Antibody Fv design against a Streptomyces ANTAR domain protein

This site on an ANTAR domain-containing protein from Streptomyces mixes acidic and basic side chains with hydrophobic ones, across helices and loops. A binder has to cover the nonpolar surface while giving new partners to the charges and backbone groups that it shields from water.

Target sequence: MTQHGHERPDGATGSDEEVAEEVAELKEEVAQLQQAVQSHAIVDQAIGLLVGLGQITPAEAWDALREVSMNTNTKLREVAETLIDWGCSGVLPGDIRAELEHRLMQQRRNSQCADVEPPTG

Starting Fv: VH: QVHLVQSGAEVKKPGASVKVSCKASGYTFTDYYIHWVRQAPGQRLEWMGWINPEKGNKRYSQKFQDRVTITRDTSASTAYMELSSLRSEDTAVYYCALNEDNPKNYALGIWGQGTMVTVSS VL: DIVMTQSPDSLAVSLGERATINCKSSQNLLALLFAQNVLAWYQQKPGQPPKLLFYWASTRASGVPDRFSGSGSGTDFTLTISSLQAEDVAVYYCHQNYGLSQTFGGGTKVEIK

The two are predicted to dock like this:
């Protein structure tokens, strides 16, 4: 395993490259996990927005986002980002607005939060 | 200034297809959904569908979904509507339209000049 | 589909008099996310494309004269011309974009009496 002819201090060239490859694989895995955590955080922010606006539970907000994602053929993270951006800009694509309004109205009729008045300005 | 310029009038026989073009200018083509609306002589306006030029996703009116195909060419800033299996009742003016303040008010503020399609034997 | 019903089908009004056009939807058009009714009004003259008059039921589009007003909410909407002018002779349409599909009313033809 170790060859002195490679002039490397800890001996085996194959051992050094195996460690370097393992480190690269772990770094890639960490980056993928960090991106997944970010995606969940964005979706959770959109859920919180819908809970506040829709007088619905977090589970109902999740279901609404999932249905909008499916019915608009838009990734869940992208739907969530669009809603967060709408909160700042007031801009919401018509297909996302219509699907979301449809789902929210159905869920508000059945929600336990429907007995509590929504936060208002 | 935002403009929608449509292709010229068409005369077709029953069973044929027609493809109407709608060239957009004066704005970023991918920012706004393009809608297609038709009007038979003396009749109400009928919404046929829309396309999101950015993603290419679309929604068709249930009435037309078996016969209509809406497409776009982003490099040409042009949307297309193709209606197949033409019948005499498809004689109408076909409009493209967009929401110039997309997507804040969901109304159709900019209209093409219209394309007369006549279906006769 | 959300059915849009306009009344009357035609309306003859003397110059300077009030014209009232009604539109009723089969469903509530109030968008929760915007606290606004997704209802628009259009004017169409012969040989021309429609011209947007109002969106959000009562918000005036650019260049629309003050004599026009839009009102109503939920399922019942009204377009009013307070003092009819000769150039107001047209067909008027309501339009909903609340639902997954869009629909127009049958139109109201406004003529001079």
């Amino acid at each position: 395993m170790t060859q002195h002819g490679h002039e490397r201090p800890d001996g085996a060239t194959g051992s050094d490259e195996e460690v370097a490859e393992e480190v690269a694989e772990l770094k890639e895995e960490v980056a993928q996990l960090q991106q997944a955590v970010q995606s969940h955080a964005i979706v959770d922010q959109a859920i919180g927005l819908l809970v506040g606006l829709g007088q619905i539970t977090p589970a109902e907000a999740w279901d609404a986002l999932r249905e909008v994602s499916m019915n608009t053929n838009t990734k869940l993270r992208e739907v969530a980002e669009t809603l967060i951006d709408w909160g700042c800009s007031g801009v919401l694509p018509g297909d996302i607005r219509a699907e979301l309004e449809h789902r929210l109205m159905q869920q508000r009729r059945n929600s336990q939060c429907a007995d509590v008045e929504p936060p208002t300005g | 200034q935002v403009h929608l310029v449509q292709s010229g009038a068409e005369v077709k026989k029953p069973g044929a297809s027609v493809k109407v073009s709608c060239k957009a200018s004066g704005y970023t083509f991918t920012d706004y959904y393009i809608h297609w609306v038709r009007q038979a002589p003396g009749q109400r306006l009928e919404w046929m569908g829309w396309i999101n030029p950015e993603k290419g996703n679309k929604r068709y009116s249930q009435k037309f979904q078996d016969r209509v195909t809406i497409t776009r060419d982003t490099s040409a800033s042009t949307a297309y509507m193709e209606l197949s299996s033409l019948r005499s009742e498809d004689t109408a003016v076909y409009y493209c339209a967009l929401n110039e303040d997309n997507p804040k008010n969901y109304a159709l503020g900019i209209w093409g000049q219209g394309t007369m399609v006549t279906v006769s034997s | 589909d959300i059915v849009m019903t306009q009344s009357p089908d035609s309306l003859a009004v003397s110059l300077g008099e009030r014209a009232t056009i009604n539109c009723k939807s089969s469903q509530n058009l109030l968008a929760l996310l915007f606290a606004q009714n997704v209802l628009a009004w259009y004017q169409q003259k012969p040989g021309q494309p429609p011209k947007l008059l109002f969106y959000w039921a009562s918000t005036r589009a650019s260049g629309v004269p003050d004599r026009f007003s839009g009102s109503g909410s939920g399922t019942d909407f009204t377009l009013t011309i307070s003092s009819l002018q000769a150039e107001d002779v047209a067909v008027y349409y309501c339009h909903q974009n609340y639902g997954l599909s869009q629909t127009f009313g049958g139109g109201t033809k406004v003529e001079i009496k």

All structures and binding outcomes here are computer predictions, not measurements. Binder residues carry the prefix H: or L: for the heavy or light chain, and target residues have no prefix. Numbering runs sequentially along each chain and follows no antibody scheme. Each design is made from and compared with the working design, the best so far, which is initially the starting Fv.

1. Replacing H:Tyr106 with Trp and L:Tyr98 with Asn is predicted to be very harmful. In the working design, H:Tyr106 hydrogen-bonds to the Leu92 backbone and rests against Gly94 and Arg97, while L:Tyr98 touches Glu101 and bonds to Arg97 through its backbone. Trp lacks the hydroxyl and Asn offers less surface, so either could be responsible. The variant cannot be placed reliably on the target, leaving its contacts unknown.

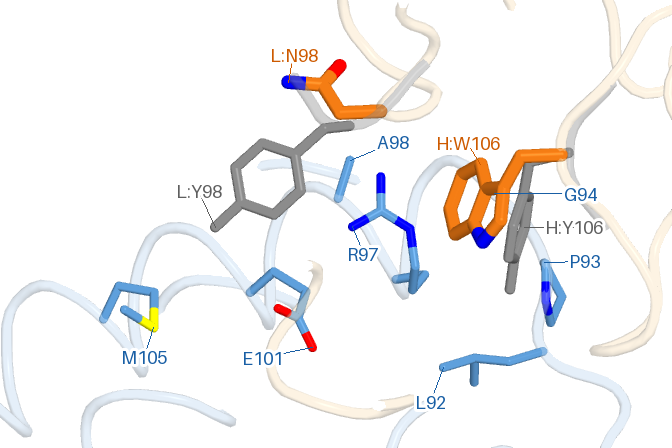
H:Tyr106 to Trp and L:Tyr98 to Asn are overlaid on the earlier pose near Leu92, Arg97 and Glu101, with old side chains gray, new ones orange and target residues blue. Only one of the repeated predictions is pictured each time, with dashes for its possible hydrogen bonds; some don't hold up in repeat predictions, and the text doesn't count them.

2. L:Leu32 to Lys with L:Leu100 to Tyr is also predicted to be strongly harmful. L:Leu32 lies against Arg108 and makes a backbone hydrogen bond to Glu101, and L:Leu100 covers Ala98 and Glu99. Lys may be repelled by Arg108, or the rigid Tyr ring may fit poorly, but there is no dependable structure to check.

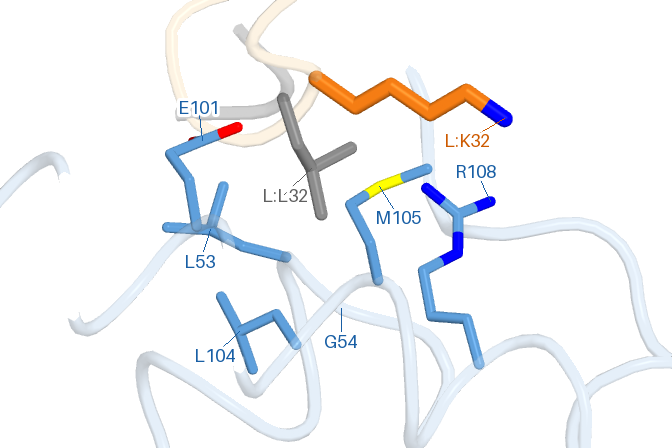
L:Leu32 to Lys is overlaid on the earlier pose near Glu101, Met105 and Arg108.

3. Together, L:Leu30 to Phe and L:Leu100 to Ile are predicted to be harmful. L:Leu30 only grazes Glu101, so a ring there might act by disturbing its own loop. Ile branches closer to the backbone than Leu and may sit less well on Ala98 and Glu99. The new binding geometry is uncertain.

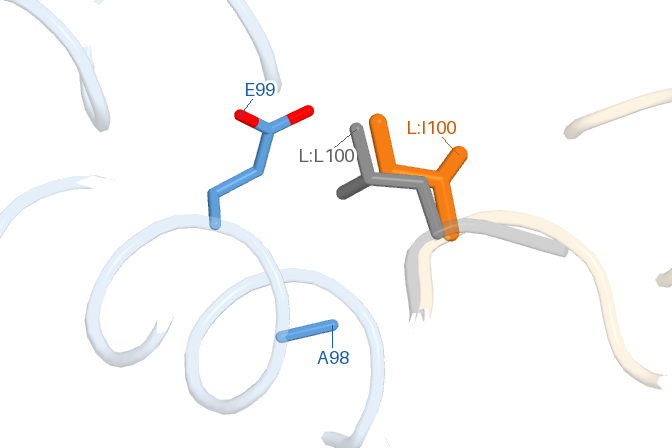
L:Leu100 to Ile is overlaid on the earlier pose beside Ala98 and Glu99.

4. For H:Tyr106 to Arg with L:Asn97 to Met, the predicted effect is very harmful. Both original residues contact Arg97, L:Asn97 through its backbone. No reliable complex emerges, but the new Arg would bring like charges together and remove the hydroxyl that bonds to Leu92.

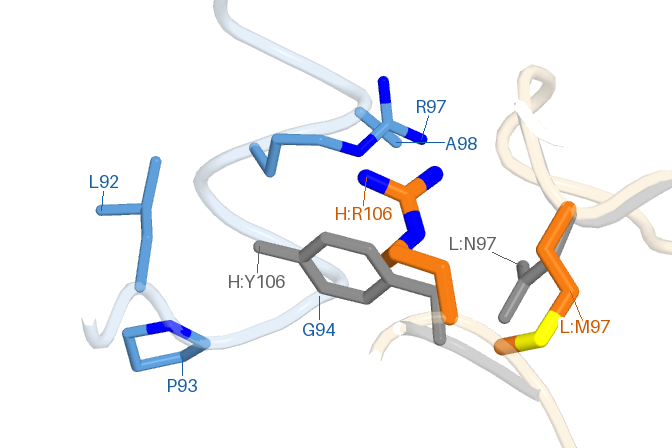
H:Tyr106 to Arg and L:Asn97 to Met are overlaid on the earlier pose near Leu92, Gly94 and Arg97.

5. H:Lys55 to Tyr plus L:Ala31 to His is predicted to be severely harmful. Tyr cannot keep the salt bridge from H:Lys55 to Glu78, and His adds bulk where L:Ala31 just brushes Arg97 and Glu101. With the variant's placement unresolved, either remains a plausible cause.

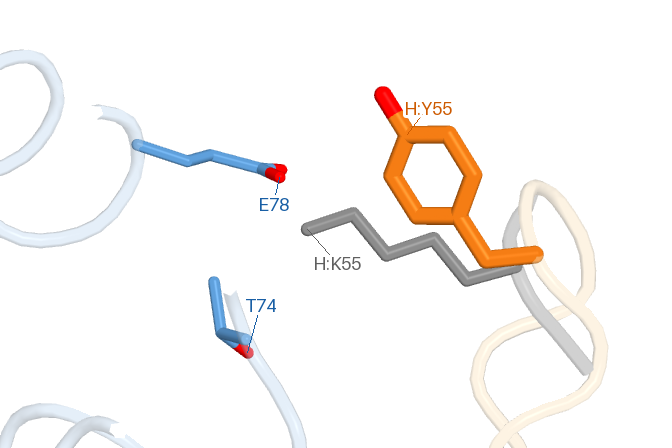
H:Lys55 to Tyr is overlaid on the earlier pose beside Thr74 and Glu78.

6. H:Asp101 to Lys with L:Tyr98 to Leu is predicted to be helpful, and this becomes the working design. H:Asp101 has no consistent contact, whereas Lys forms a backbone-to-backbone hydrogen bond with Gly94, perhaps by shifting the loop. L:Leu98 keeps the Arg97 and Glu101 contacts and adds Met105, a suitable partner for an aliphatic side chain. Elsewhere, H:Tyr33 gains contacts with Gly94 and the Asp95 backbone, H:Lys55 bonds to Thr74, and H:Pro103 loses its packing against Val91. Neither replacement can be credited alone.

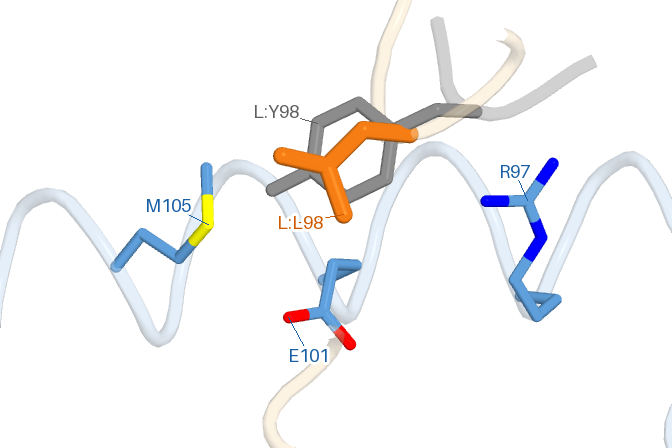
L:Tyr98 to Leu is shown with Arg97, Glu101 and Met105.

7. The pair H:Asn52 to Asp and L:Leu100 to Asp is predicted to be very harmful. In the working design, H:Asn52 hydrogen-bonds to Asp95, and L:Leu100 touches Glu99 and His102. Each replacement would put a carboxylate beside a target carboxylate, so repulsion is a reasonable inference, although the variant has no trustworthy pose.

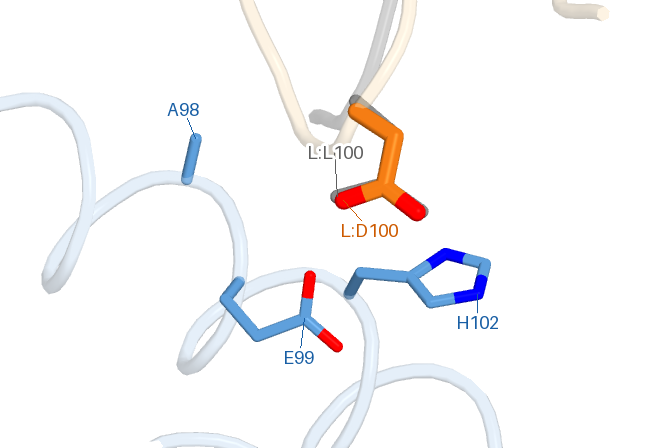
L:Leu100 to Asp is shown with Ala98, Glu99 and His102.

8. Combining H:Asn99 to Gln with L:Ala31 to Ser is predicted to be helpful, and both are carried forward. Gln just reaches Gly94, where Asn has no stable contact. Ser turns a glancing contact with Glu101 into a hydrogen bond, supplying a donor with little added bulk. H:Lys55 also picks up Asn73. In exchange, L:Leu33 loses its Leu104 contact and its backbone bond to Glu101, and L:Asn97 loses a bond to Arg97.

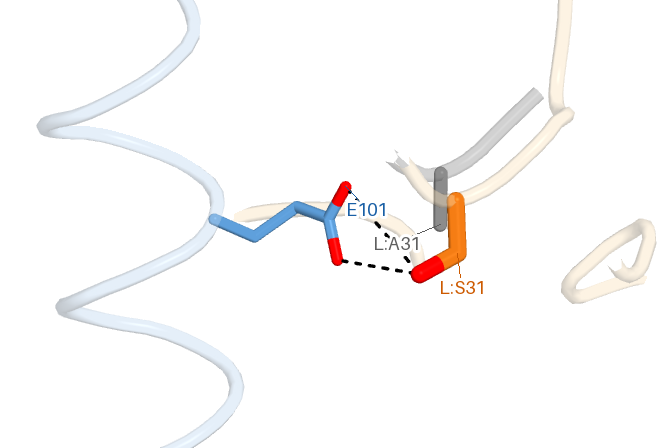
L:Ala31 to Ser is shown beside Glu101.

9. H:Pro103 to Ser and H:Lys104 to Arg are jointly predicted to be helpful and enter the working design. Ser, like Pro, only skims Val91 and Leu92. Lys by now has no steady partner, but Arg lies against Gly90 and bonds to its backbone, a natural use of a guanidinium group. Removing Pro may also let the loop adjust. L:Leu33 regains its backbone bond to Glu101, while the H:Lys101 bond to Gly94 and the H:Asn102 contact with Val91 disappear.

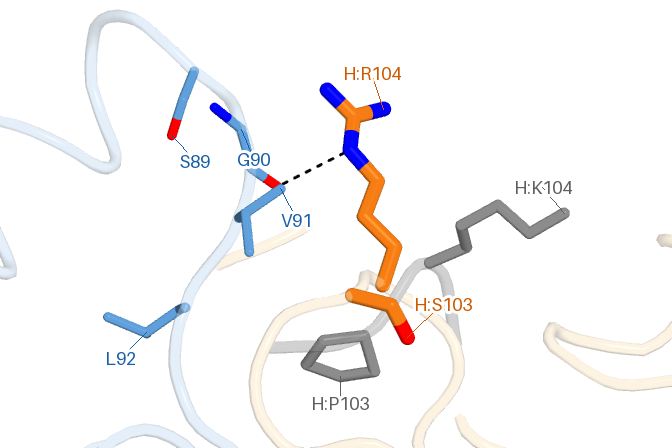
H:Pro103 to Ser and H:Lys104 to Arg are shown with Gly90, Val91 and Leu92.

10. L:Leu33 to Phe with L:Phe34 to Tyr is predicted to be harmless but no better, so neither is kept. L:Phe33 retains Trp86, Leu100 and Glu101 and reaches Leu50, Leu53, Leu83, Leu92 and Leu104. L:Tyr34 gives up Trp86, touches Val91 and bonds to the Leu92 backbone. Meanwhile H:Tyr106 loses its own bond to that backbone and its Gly94 contact, and H:Arg104 no longer rests on Gly90. These losses may offset the wider hydrophobic contact.

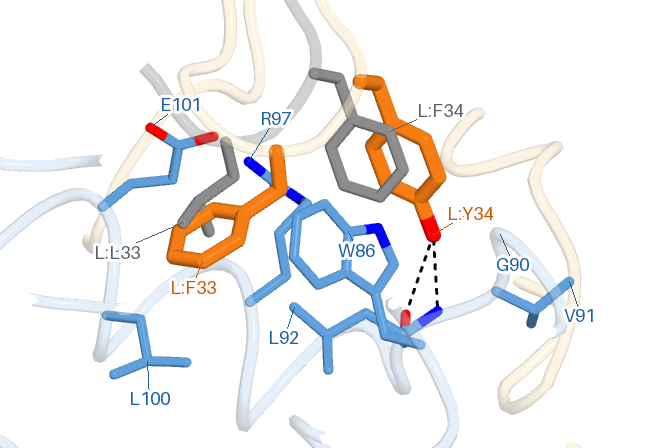
L:Leu33 to Phe and L:Phe34 to Tyr are shown with Trp86, Leu92, Arg97 and Leu100.

11. The predicted effect of H:Arg59 to Tyr with L:Phe34 to Ser is harmful. H:Tyr59 touches Glu99 and bonds to the Asn71 backbone, but the salt bridge to Glu99 is gone. Ser makes no lasting contact where Phe covers Trp86, Leu92 and Arg97, and H:Tyr106 again loses its Leu92 bond and Gly94 contact. The missing charge pair and nonpolar cover could both contribute.

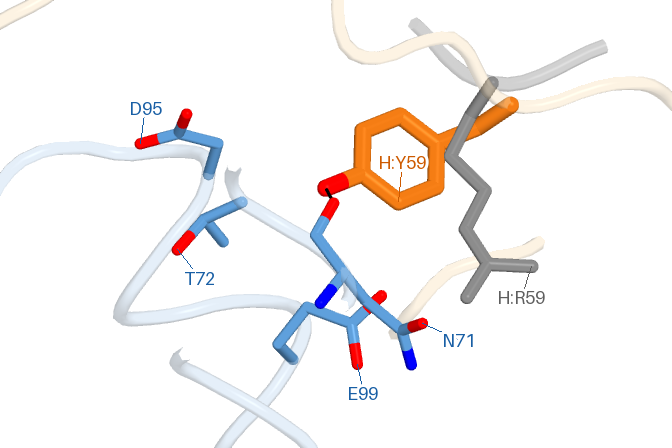
H:Arg59 to Tyr is shown with Asn71, Asp95 and Glu99.

12. L:Ser31 to Leu with L:Leu98 to Tyr is predicted to be strongly harmful. Leu cannot reproduce the Ser hydrogen bond to Glu101, and Tyr may give up the Met105 contact. The variant has no reliable pose. Because the starting Fv accommodates L:Tyr98, position 31 is the likelier cause, though it is not isolated.

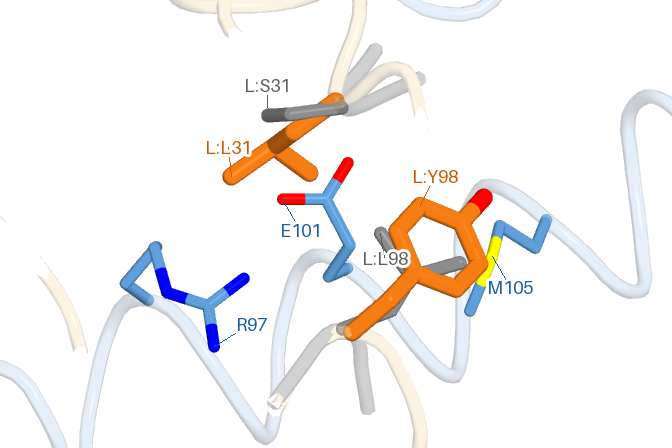
L:Ser31 to Leu and L:Leu98 to Tyr are overlaid on the earlier pose near Arg97, Glu101 and Met105.

13. L:Gly99 to Asp and L:Leu100 to Arg together are predicted to be harmless, with no clear gain, and the working design stands. Asp lies against Glu101, His102 and Met105, whereas Gly hardly meets the target. Arg trades Leu's packing on Ala98 and Glu99 for a salt bridge to Glu99 and a hydrogen bond to His102. The contacts alone do not explain the tie, though the cost of desolvating new charges may contribute.

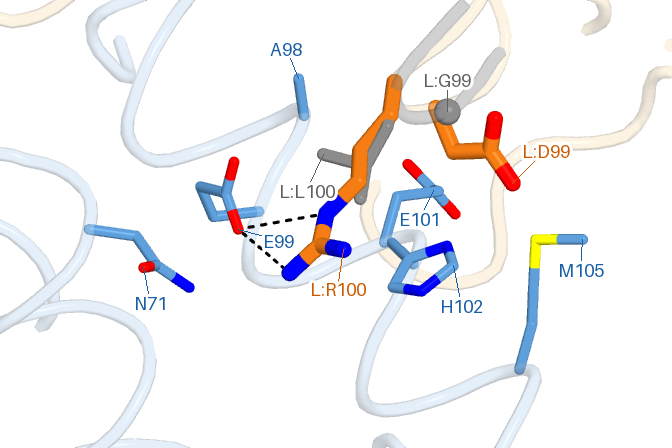
L:Gly99 to Asp and L:Leu100 to Arg are shown with Glu99, Glu101, His102 and Met105.

14. H:Gly56 to Glu plus L:Ser31 to His is predicted to be very harmful. H:Gly56 sits at the edge of Asn73, where a side chain might clash or strain the loop. His can donate a hydrogen bond but may be too large to meet Glu101 as Ser does. The modelled complex is too uncertain to distinguish these causes.

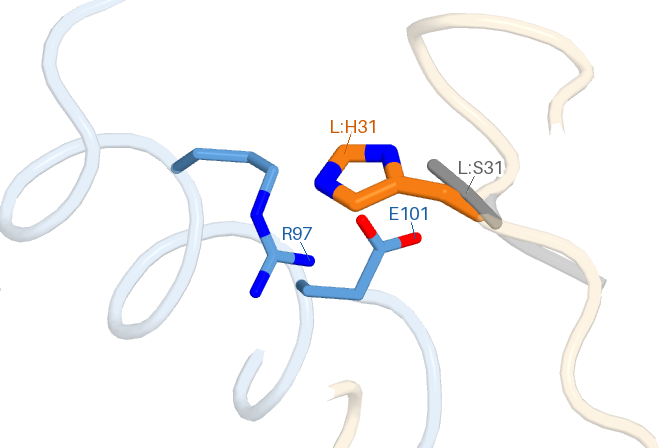
L:Ser31 to His is overlaid on the earlier pose near Arg97 and Glu101.

15. With H:Tyr33 to Trp and L:Ser31 to Arg, the predicted effect is severely harmful. H:Tyr33 lies against Gly94 and Asp95, bonding to both backbones and to the Asp95 side chain, an arrangement Trp is unlikely to preserve. Arg complements the charge of Glu101 but may not fit in place of Ser. No dependable pose is available to confirm either idea.

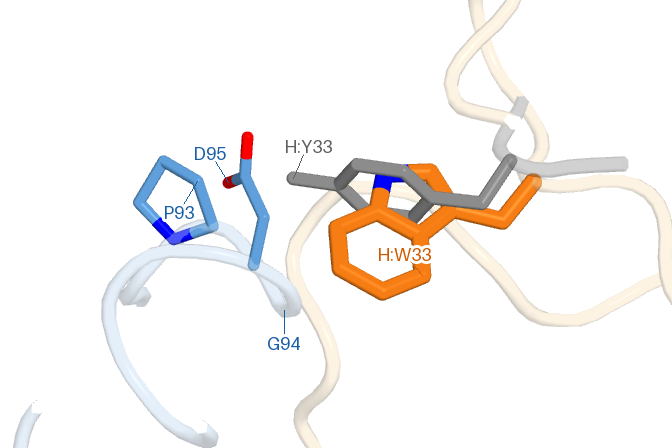
H:Tyr33 to Trp is shown with Pro93, Gly94 and Asp95.

Design 9 is the best overall. It is predicted to bind far better than the starting Fv, and its interface is modelled with confidence. It carries H:Asn99 to Gln, H:Asp101 to Lys, H:Pro103 to Ser, H:Lys104 to Arg, L:Ala31 to Ser and L:Tyr98 to Leu.

Final Fv: VH: QVHLVQSGAEVKKPGASVKVSCKASGYTFTDYYIHWVRQAPGQRLEWMGWINPEKGNKRYSQKFQDRVTITRDTSASTAYMELSSLRSEDTAVYYCALQEKNSRNYALGIWGQGTMVTVSS VL: DIVMTQSPDSLAVSLGERATINCKSSQNLLSLLFAQNVLAWYQQKPGQPPKLLFYWASTRASGVPDRFSGSGSGTDFTLTISSLQAEDVAVYYCHQNLGLSQTFGGGTKVEIK

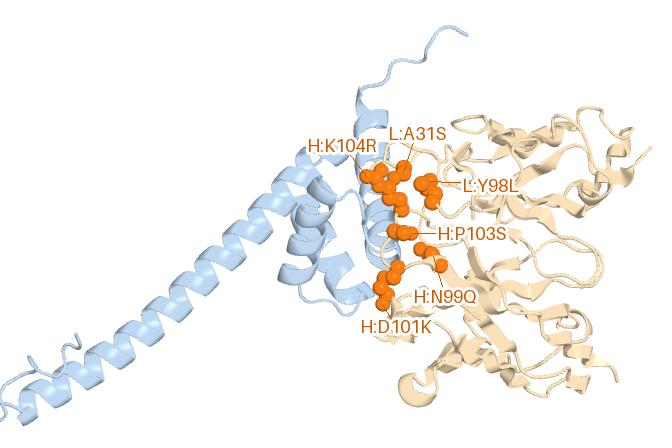
The final complex is shown with the target pale blue, the binder pale orange and side chains that differ from the start as orange spheres.

The predictions favor a binder that meets the target's acids with hydrogen-bond donors and positive charges: H:Tyr33, H:Asn52 and H:Asn57 at Asp95, with H:Trp50 packed alongside, H:Lys55 at Glu78, H:Arg59 at Glu99, and the small L:Ser31 at Glu101. The target's loop backbone is served by H:Arg104 at Gly90 and H:Tyr106 at Leu92. Nonpolar cover comes largely from the light chain, with L:Leu33 and L:Phe34 around Trp86, and L:Leu32 and L:Leu98 at Met105. L:Leu100 suits the surface by Glu99 and His102, where Arg is tolerated alongside L:Asp99.

The predictions disfavor acidic side chains facing Asp95 or Glu99, bulky replacements for L:Ser31, and loss of the salt bridges, the ring at L:Phe34, or the tyrosines H:Tyr33 and H:Tyr106. Every replacement is tested in a pair, so these preferences for individual positions remain inferences.